# Nanobody variants against a Campylobacterales DUF2018 family protein

The target was a DUF2018 family protein from Campylobacterales.

Target sequence: MFDELFEGNPRDKAFEIIFGANPSVVNSELEMVFEQFCALKILASKAGISDESVAGLLHTAELDEAKNDFYIDLVSGILSKNE

Starting nanobody, numbered sequentially rather than by an antibody scheme: DVQLVESGGGLVQPGGSLRLSCAASGFTFGTYMMGWFRQAPGKEREFIGAITGFHGRTYYADSEQGRFTISRDNSKNTLYLQMNSLRPEDTAVYYCAKLDITKKIRRLTDGVKYWGQGTLVTVSS

The two are predicted to dock like this:
């Protein structure tokens, strides 16, 4: 099971699962992501973190590595509920 | 500089339990997949399991039998391995690792850039 998550790149696997899994499960997982993003945006605004600072990360290796962790994390969440 | 320091190893009797810790520094711990590995004398490093940064989703090697639990505390930059029902064959040096999952790999050890020093676990009566 875990090794199968590494058979392609994490991004391609994530989108394959998003479009192929039970829509109700996918919607639930994405809603959690939307809520967490909004919560983080509120906290970042309160902490004075600028849009320029966020934009500075968008094409960095650090962001790419974080995205790959998140793709695997998201796929695992969907598959654990999609049965 | 990335630094990983394992602790919590020691001598324990069969059937006993240990909790290993891995203190991480030098990188943004909360967004990286982390793994536990072990190496028994004369053997290759063996994957035990991994845990994602964002929601702490855990994955265990197919050979793992449900006796070990991986967890993390991102606020403390610390990774944990809870080992229960220990057996003499669990005797090994245990390592934590920061995993690179950006490409297809045959072995997770091939994707490891940084290893800790290891902590020795000896299971013997």
């Amino acid at each position: 099971m875990f090794d199968e998550l590494f058979e392609g790149n994490p991004r391609d696997k994530a989108f394959e699962i998003i479009f192929g899994a039970n829509p109700s499960v996918v919607n639930s997982e994405l809603e959690m992501v939307f809520e967490q993003f909004c919560a983080l945006k509120i906290l970042a605004s309160k902490a004075g973190i600028s849009d320029e600072s966020v934009a500075g990360l968008l094409h960095t290796a650090e962001l790419d590595e974080a995205k790959n962790d998140f793709y695997i994390d998201l796929v695992s969440g969907i598959l654990s509920k999609n049965e | 500089d990335v630094q990983l320091v394992e602790s919590g190893g020691g001598l324990v009797q069969p059937g006993g339990s240990l909790r290993l810790s891995c203190a991480a520094s030098g990188f943004t711990f909360g967004t990286y997949m982390m793994g536990w590995f072990r190496q028994a004398p004369g053997k290759e490093r063996e994957f035990i399991g991994a845990i994602t940064g964002f929601h702490g989703r855990t994955y265990y090697a197919d050979s793992e039998q449900g006796r070990f639990t991986i967890s993390r505390d991102n606020s403390k930059n610390t990774l944990y391995l809870q080992m229960n029902s220990l057996r003499p064959e669990d005797t090994a040096v245990y390592y934590c690792a920061k995993l690179d999952i950006t490409k297809k790999i045959r072995r997770l050890t091939d994707g490891v850039k940084y290893w800790g020093q290891g902590t020795l676990v000896t299971v013997s009566s």

All structures and effects on binding were computed, and none was tested experimentally.

## Design 1: G53R and I101Y

Binding-wise, the G53R and I101Y variant was predicted to be severely impaired relative to the start, which remained the current lead. The backbone of Gly53 in CDR2 had hydrogen-bonded to target Asp69, and Ile101 in CDR3 had rested against target Phe6, Asn68 and Ile72. The variant could not be placed reliably. Either larger side chain may have crowded the interface, but their effects were not separated.

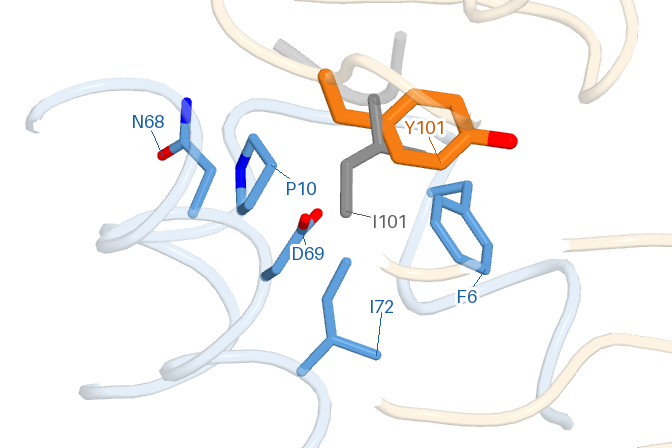
I101Y, with the old side chain in gray, the new one in orange, and target residues including Phe6, Asn68 and Ile72 in blue. Throughout, dashed lines are the polar contacts of just the one model drawn; some don't hold up in repeat predictions, and the text doesn't count them.

## Design 2: K98Y

With K98Y, the binder was expected to grip the target worse than the current lead. Lys98 in CDR3 had only grazed target Glu65, and no dependable pose emerged for the tyrosine variant. Losing a positive charge near that carboxylate may have mattered despite the faint contact. The edit was dropped.

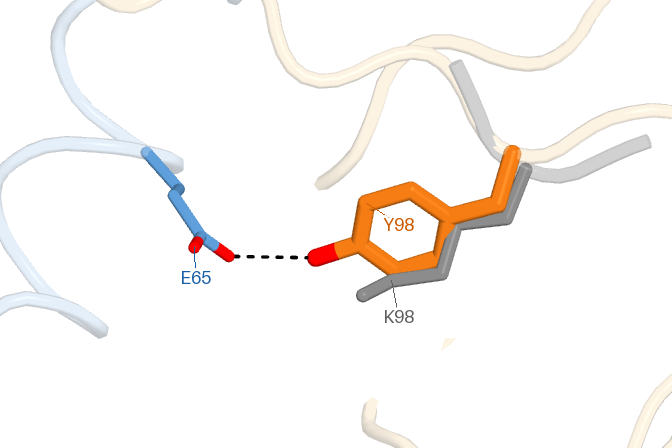
K98Y beside target Glu65.

## Design 3: H55R and R57H

Modelling placed H55R with R57H level with the current lead. In CDR2, His55 had touched target Met32 and hydrogen-bonded to Gln36 and Asp73, while Arg57 had formed salt bridges with target Glu29 and Asp73. After the swap, Arg55 took over both salt bridges and His57 hydrogen-bonded to Asp73. The loop still offered this acidic patch one arginine and one histidine, which may explain the tie. Neither edit was kept.

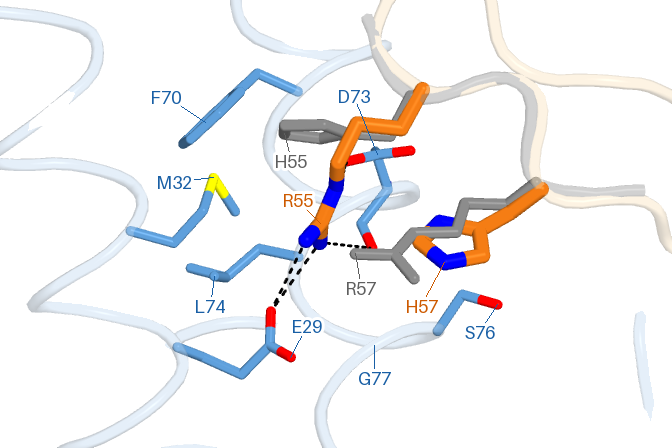
H55R and R57H near target Glu29, Met32, Asp73 and Ser76.

## Design 4: Y59W and L108W

The predicted binding outcome for Y59W with L108W was a gain over the current lead. Tyr59 in CDR2 had contacted target Phe2 and Leu5 and hydrogen-bonded to Ser76 and the Ile72 backbone. Trp59 instead hydrogen-bonded to target Asp3 and lay against Leu5, Phe6, Ile72 and Ser76. In CDR3, Trp108 kept the leucine's contacts with target Phe2 and Phe6. Binder Ile105 also reached Phe2, while framework Phe47 lost it.

The broad indole rings probably covered this hydrophobic patch more fully, though neither edit could be credited alone. Both were carried forward.

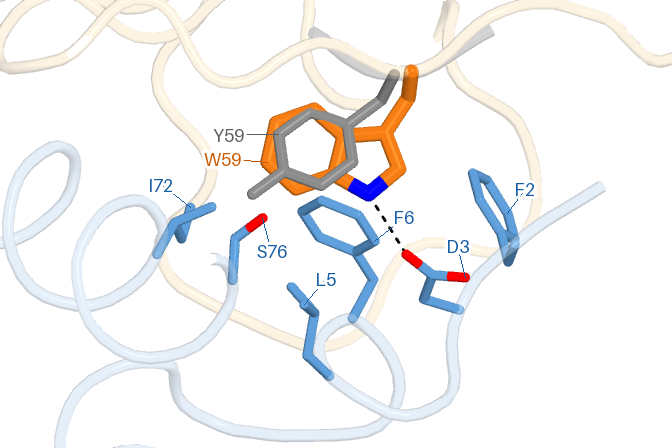
Y59W among target Phe2, Asp3, Leu5, Phe6, Ile72 and Ser76.

## Design 5: I105V and R106V

For I105V with R106V, the computed binding call was no real change from the current lead. In CDR3, Ile105 had leaned on target Phe2 and Arg106 had just brushed it. Neither valine held a lasting contact, and binder Trp59 lost its hydrogen bond to target Asp3. These interactions therefore seemed dispensable, and the lead stayed as it was.

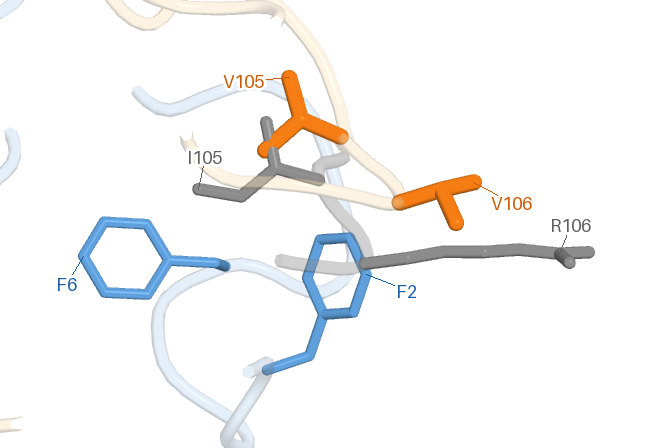
I105V and R106V near target Phe2 and Phe6.

## Design 6: T28H and K104L

Under T28H and K104L, the modelled interface became neither stronger nor weaker than the current lead's. His28 in CDR1 preserved the threonine's hydrogen bond to target Glu62. In CDR3, Lys104 had lain along target Glu7 and Gly8, whereas Leu104 met Phe2 and Phe6. Binder Ile105 lost Phe2, so one hydrophobic contact may simply have replaced another. The pair was set aside.

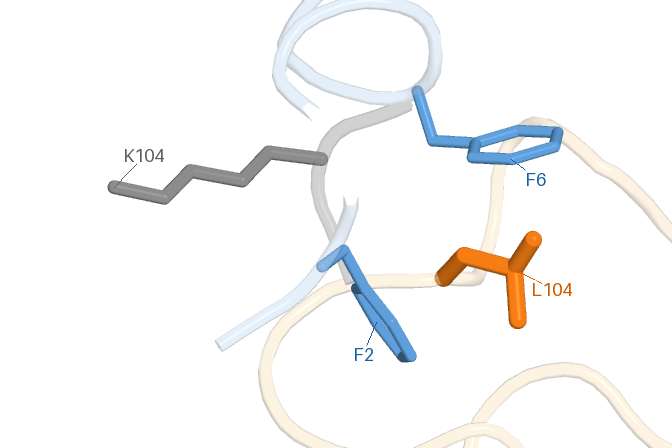
K104L near target Phe2 and Phe6, with the old binder laid onto the new pose.

## Design 7: R57Y and D100T

In predicted binding, the R57Y and D100T variant improved on the current lead. Tyr57 gave up the arginine's salt bridge to target Asp73 but lay across Asp73, Ser76 and Gly77, where glycine leaves room for a flat ring on the helix. In CDR3, Asp100 had sat close to the like-charged target Glu65, which neutral Thr100 only skimmed. Binder Trp59 gained a hydrogen bond to target Ser76, although the backbones of binder Met33 and Gly53 lost theirs to target Asp69.

Better packing, relief of charge repulsion or both could explain the gain. This design became the current lead.

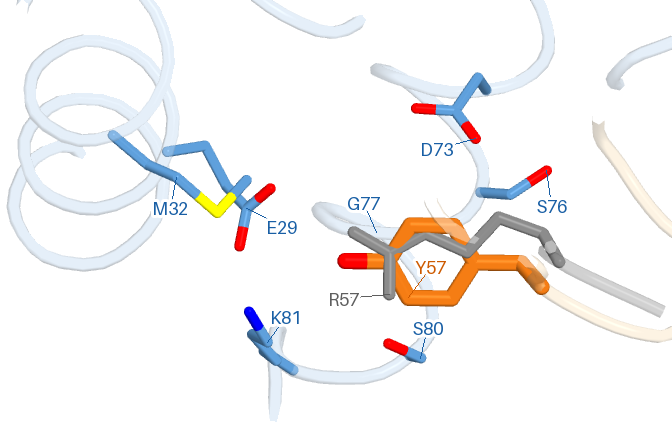
R57Y near target Glu29, Asp73, Ser76 and Gly77.

## Design 8: T31V and H55R

With T31V and H55R, the binder was predicted to hold the target less well than the current lead. Val31 in CDR1 firmed up a marginal contact with target Ala66. Arg55 formed salt bridges with target Glu29 and Asp73, but lost the histidine's hydrogen bond to Gln36 and approached the positive Lys81. Those costs may have outweighed the new bridges. Since H55R had been tolerated alongside R57H, the surrounding residues or Val31 could also have mattered. Both edits were dropped.

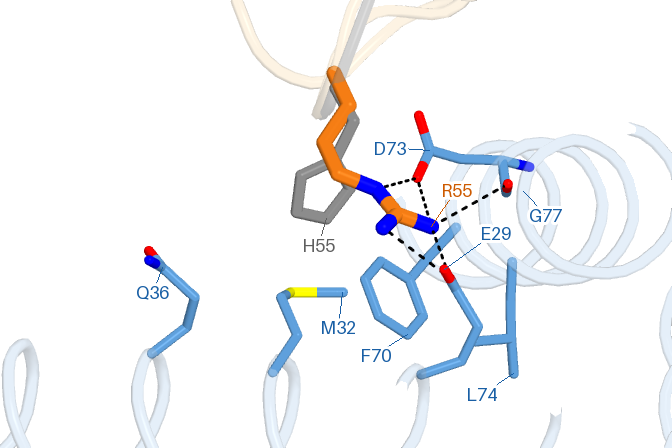
H55R among target Glu29, Met32, Gln36 and Asp73.

## Design 9: T52L

The calculations placed T52L far below the current lead. Thr52 in CDR2 had sat against target Asp73 and hydrogen-bonded to it, and the leucine variant yielded no trustworthy pose. Leucine is bulkier and has no hydroxyl, so it probably crowded the carboxylate while depriving it of a partner. Thr52 was retained.

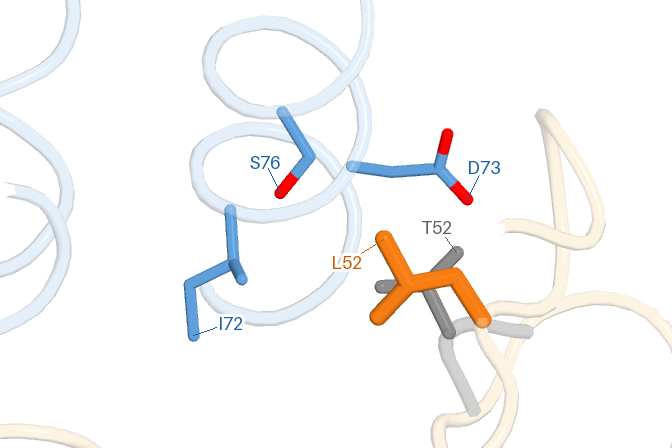
T52L beside target Ile72, Asp73 and Ser76.

## Design 10: F54H and I101M

Against the current lead, the expected binding outcome for F54H with I101M was a large loss. Phe54 in CDR2 had covered target Ala66, Asp69, Phe70 and Asp73, but His54 reached only the last two. Met101 kept the isoleucine's contacts with target Phe6 and Ile72 and added a backbone hydrogen bond to Asn68. CDR1 lost its hydrogen bonds to target Glu62 and Glu65. The smaller, more polar ring may have covered the helix poorly, although the flexible methionine could have contributed. Neither edit was kept.

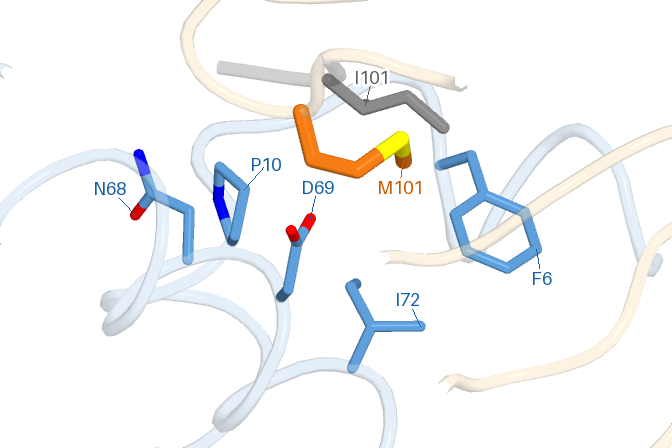
I101M near target Phe6, Asn68 and Ile72.

## Design 11: T28K and Y57D

The computed call for T28K with Y57D was greatly weakened binding, so the current lead stood. Thr28 had hydrogen-bonded to target Glu62, and Tyr57 had covered target Asp73, Ser76 and Gly77. The new pose was too uncertain to interpret. Asp57 would bring a negative charge near target Glu29 and Asp73, a plausible penalty, but T28K was not tested alone.

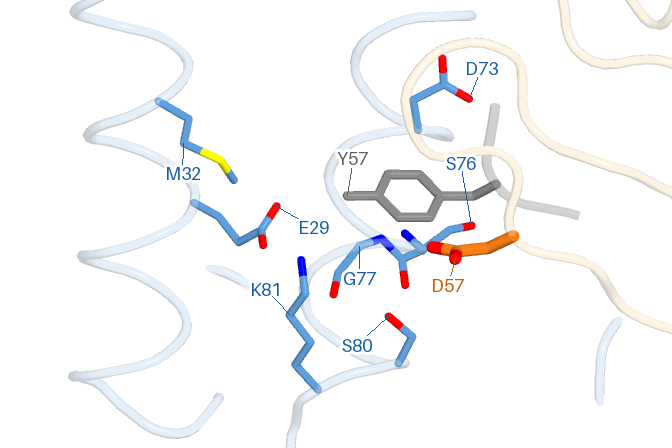
Y57D near target Glu29, Asp73, Ser76 and Gly77.

## Design 12: T31Q and Y57K

Under T31Q and Y57K, the interface was predicted to become much weaker than the current lead's. Gln31, like the threonine, hardly reached the target. Lys57 touched only target Ser76, giving up the tyrosine's contacts with Asp73 and Gly77 without forming a salt bridge. CDR1 also lost its hydrogen bonds to target Glu62 and Glu65. Positive charge alone seemed a poor substitute for the ring, though Gln31 may have shared the blame. The pair was discarded.

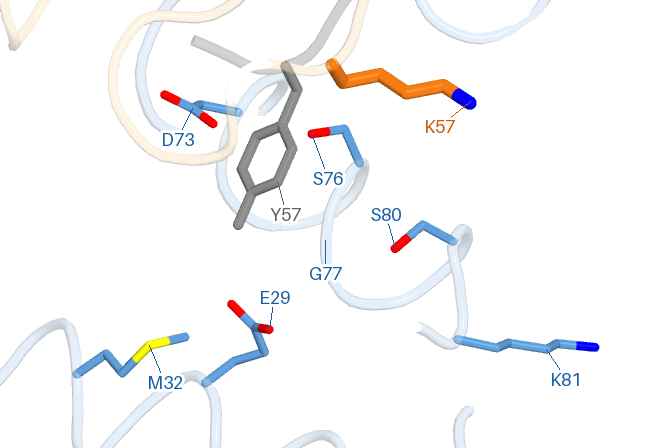
Y57K near target Glu29, Asp73, Ser76 and Gly77.

## Design 13: R106L

Binding-wise, the R106L variant was modelled as essentially unchanged from the current lead. Arg106 had made only glancing contact with target Phe2, and Leu106 found no consistent partner, as suits a peripheral position. Binder Met33 regained a backbone hydrogen bond to target Asp69 without evident benefit. The edit was not adopted.

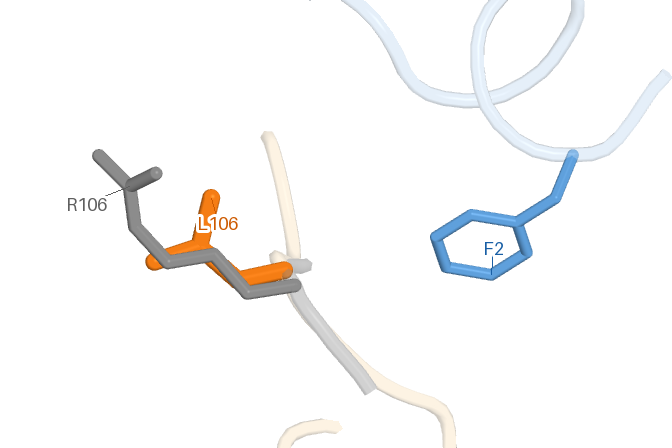
R106L near target Phe2.

## Design 14: R107Y

With R107Y, the binder was expected to grip the target about as well as the current lead. Neither arginine nor tyrosine at this CDR3 position engaged the target persistently, so the added ring presumably had nothing to cover. Arg107 stayed.

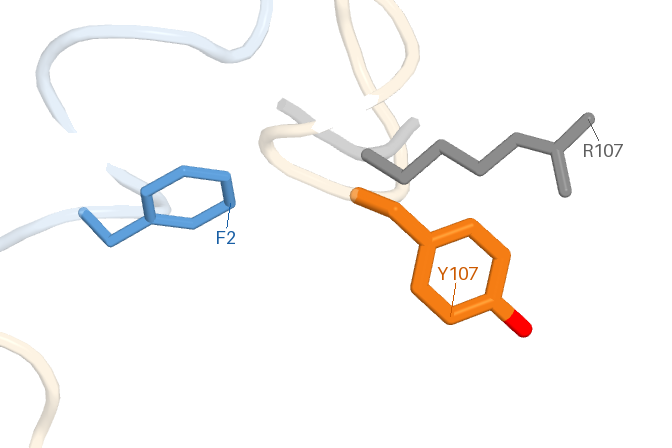
R107Y shown with target Phe2.

## Design 15: T52Y and R106L

Modelling put T52Y with R106L far below the current lead, and both were dropped. No reliable pose was obtained. Because R106L alone had been neutral, the loss pointed to Tyr52, which replaced the threonine hydrogen-bonded to target Asp73. Tyrosine has a hydroxyl too, but holds it much farther from the backbone. Together with T52L, this suggested a site with little room for larger side chains.

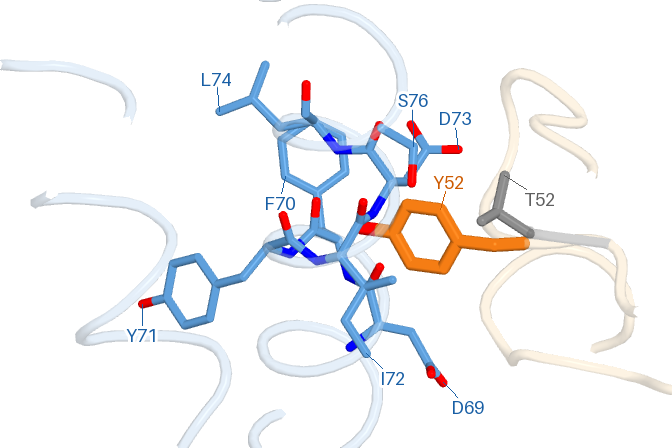
T52Y near target Asp69, Ile72, Asp73 and Ser76, with the variant laid onto the earlier design's pose.

## Design 16: Y32P

The predicted binding outcome for Y32P, compared with the current lead, was a gain. Tyr32 in CDR1 had rested on target Glu65 and hydrogen-bonded to it, whereas Pro32 merely brushed target Asp69. However, binder Lys98 and Lys113 now both formed salt bridges with Glu65, and the backbone of binder Phe54 hydrogen-bonded to target Asp73.

The benefit was probably indirect: removing the ring may have opened Glu65 to the lysines, and proline may also have reshaped the loop. Y32P was carried forward.

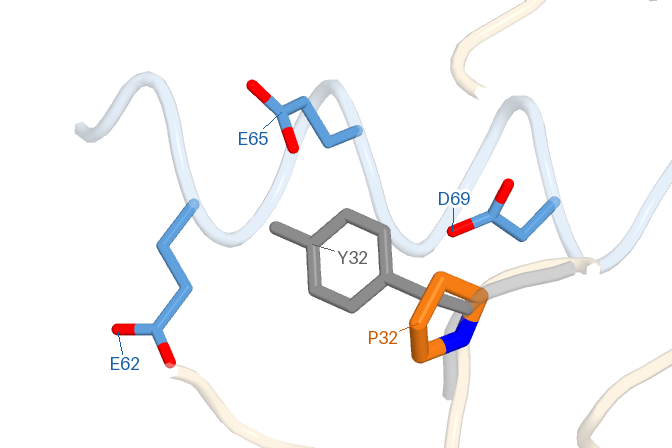
Y32P near target Glu62, Glu65 and Asp69.

## Design 17: Y57S

For Y57S, the computed call was weaker binding than the current lead. In that lead, Tyr57 hydrogen-bonded to target Glu29 and spanned Asp73, Ser76 and Gly77. Ser57 offered only a hydrogen bond to Ser76. This single edit supported a contribution from the tyrosine itself, probably through its reach and flat surface. Tyr57 was retained.

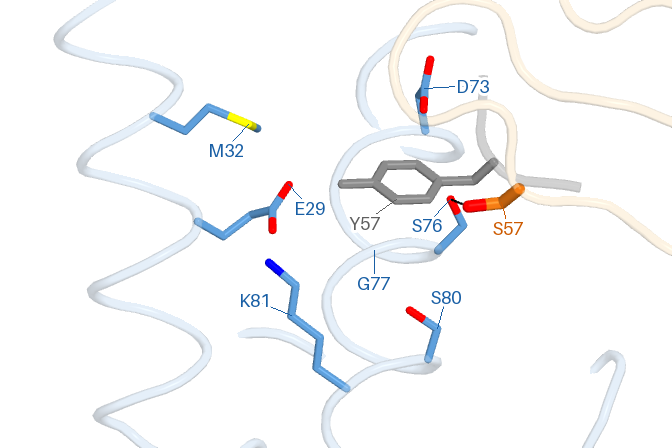
Y57S near target Glu29, Asp73, Ser76 and Gly77.

## Final design: Y32P, R57Y, Y59W, D100T and L108W

Design 16 was the best overall. It was predicted to bind far better than the start, and its interface was modelled with confidence.

Final sequence: DVQLVESGGGLVQPGGSLRLSCAASGFTFGTPMMGWFRQAPGKEREFIGAITGFHGYTWYADSEQGRFTISRDNSKNTLYLQMNSLRPEDTAVYYCAKLTITKKIRRWTDGVKYWGQGTLVTVSS

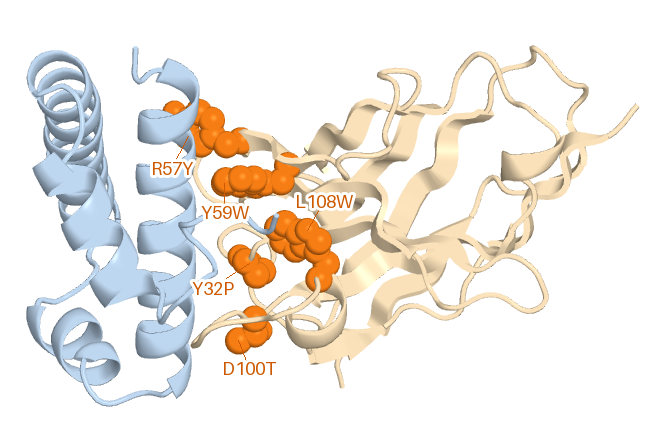
The final complex, with the target in pale blue, the binder in pale orange, and side chains that differ from the start as orange spheres.

## What this target wants from a binder

Around target Asp73, the predictions favored a closely fitted CDR2: a small hydrogen-bonding Thr52, a hydrophobic ring at Phe54, His55 reaching target Gln36 and Asp73, and Tyr57 lying along the helix. Larger residues at binder position 52 and serine at 57 were disfavored. Arg53, His54, Asp57, Lys57, Tyr101 and Met101 each appeared in a large predicted loss, but only alongside another edit.

At the hydrophobic patch of target Phe2, Leu5, Phe6 and Ile72, the predictions favored binder Trp59 and Trp108 as a pair, with Ile101 retained. The edits tried at binder positions 104 to 107 made little difference.

Near target Glu65, they favored positive charge from binder Lys98 and Lys113, a compact Pro32 and, in combination with Tyr57, a neutral Thr100. They argued against replacing Lys98 with tyrosine and, more tentatively, against placing acidic side chains opposite the target's carboxylates.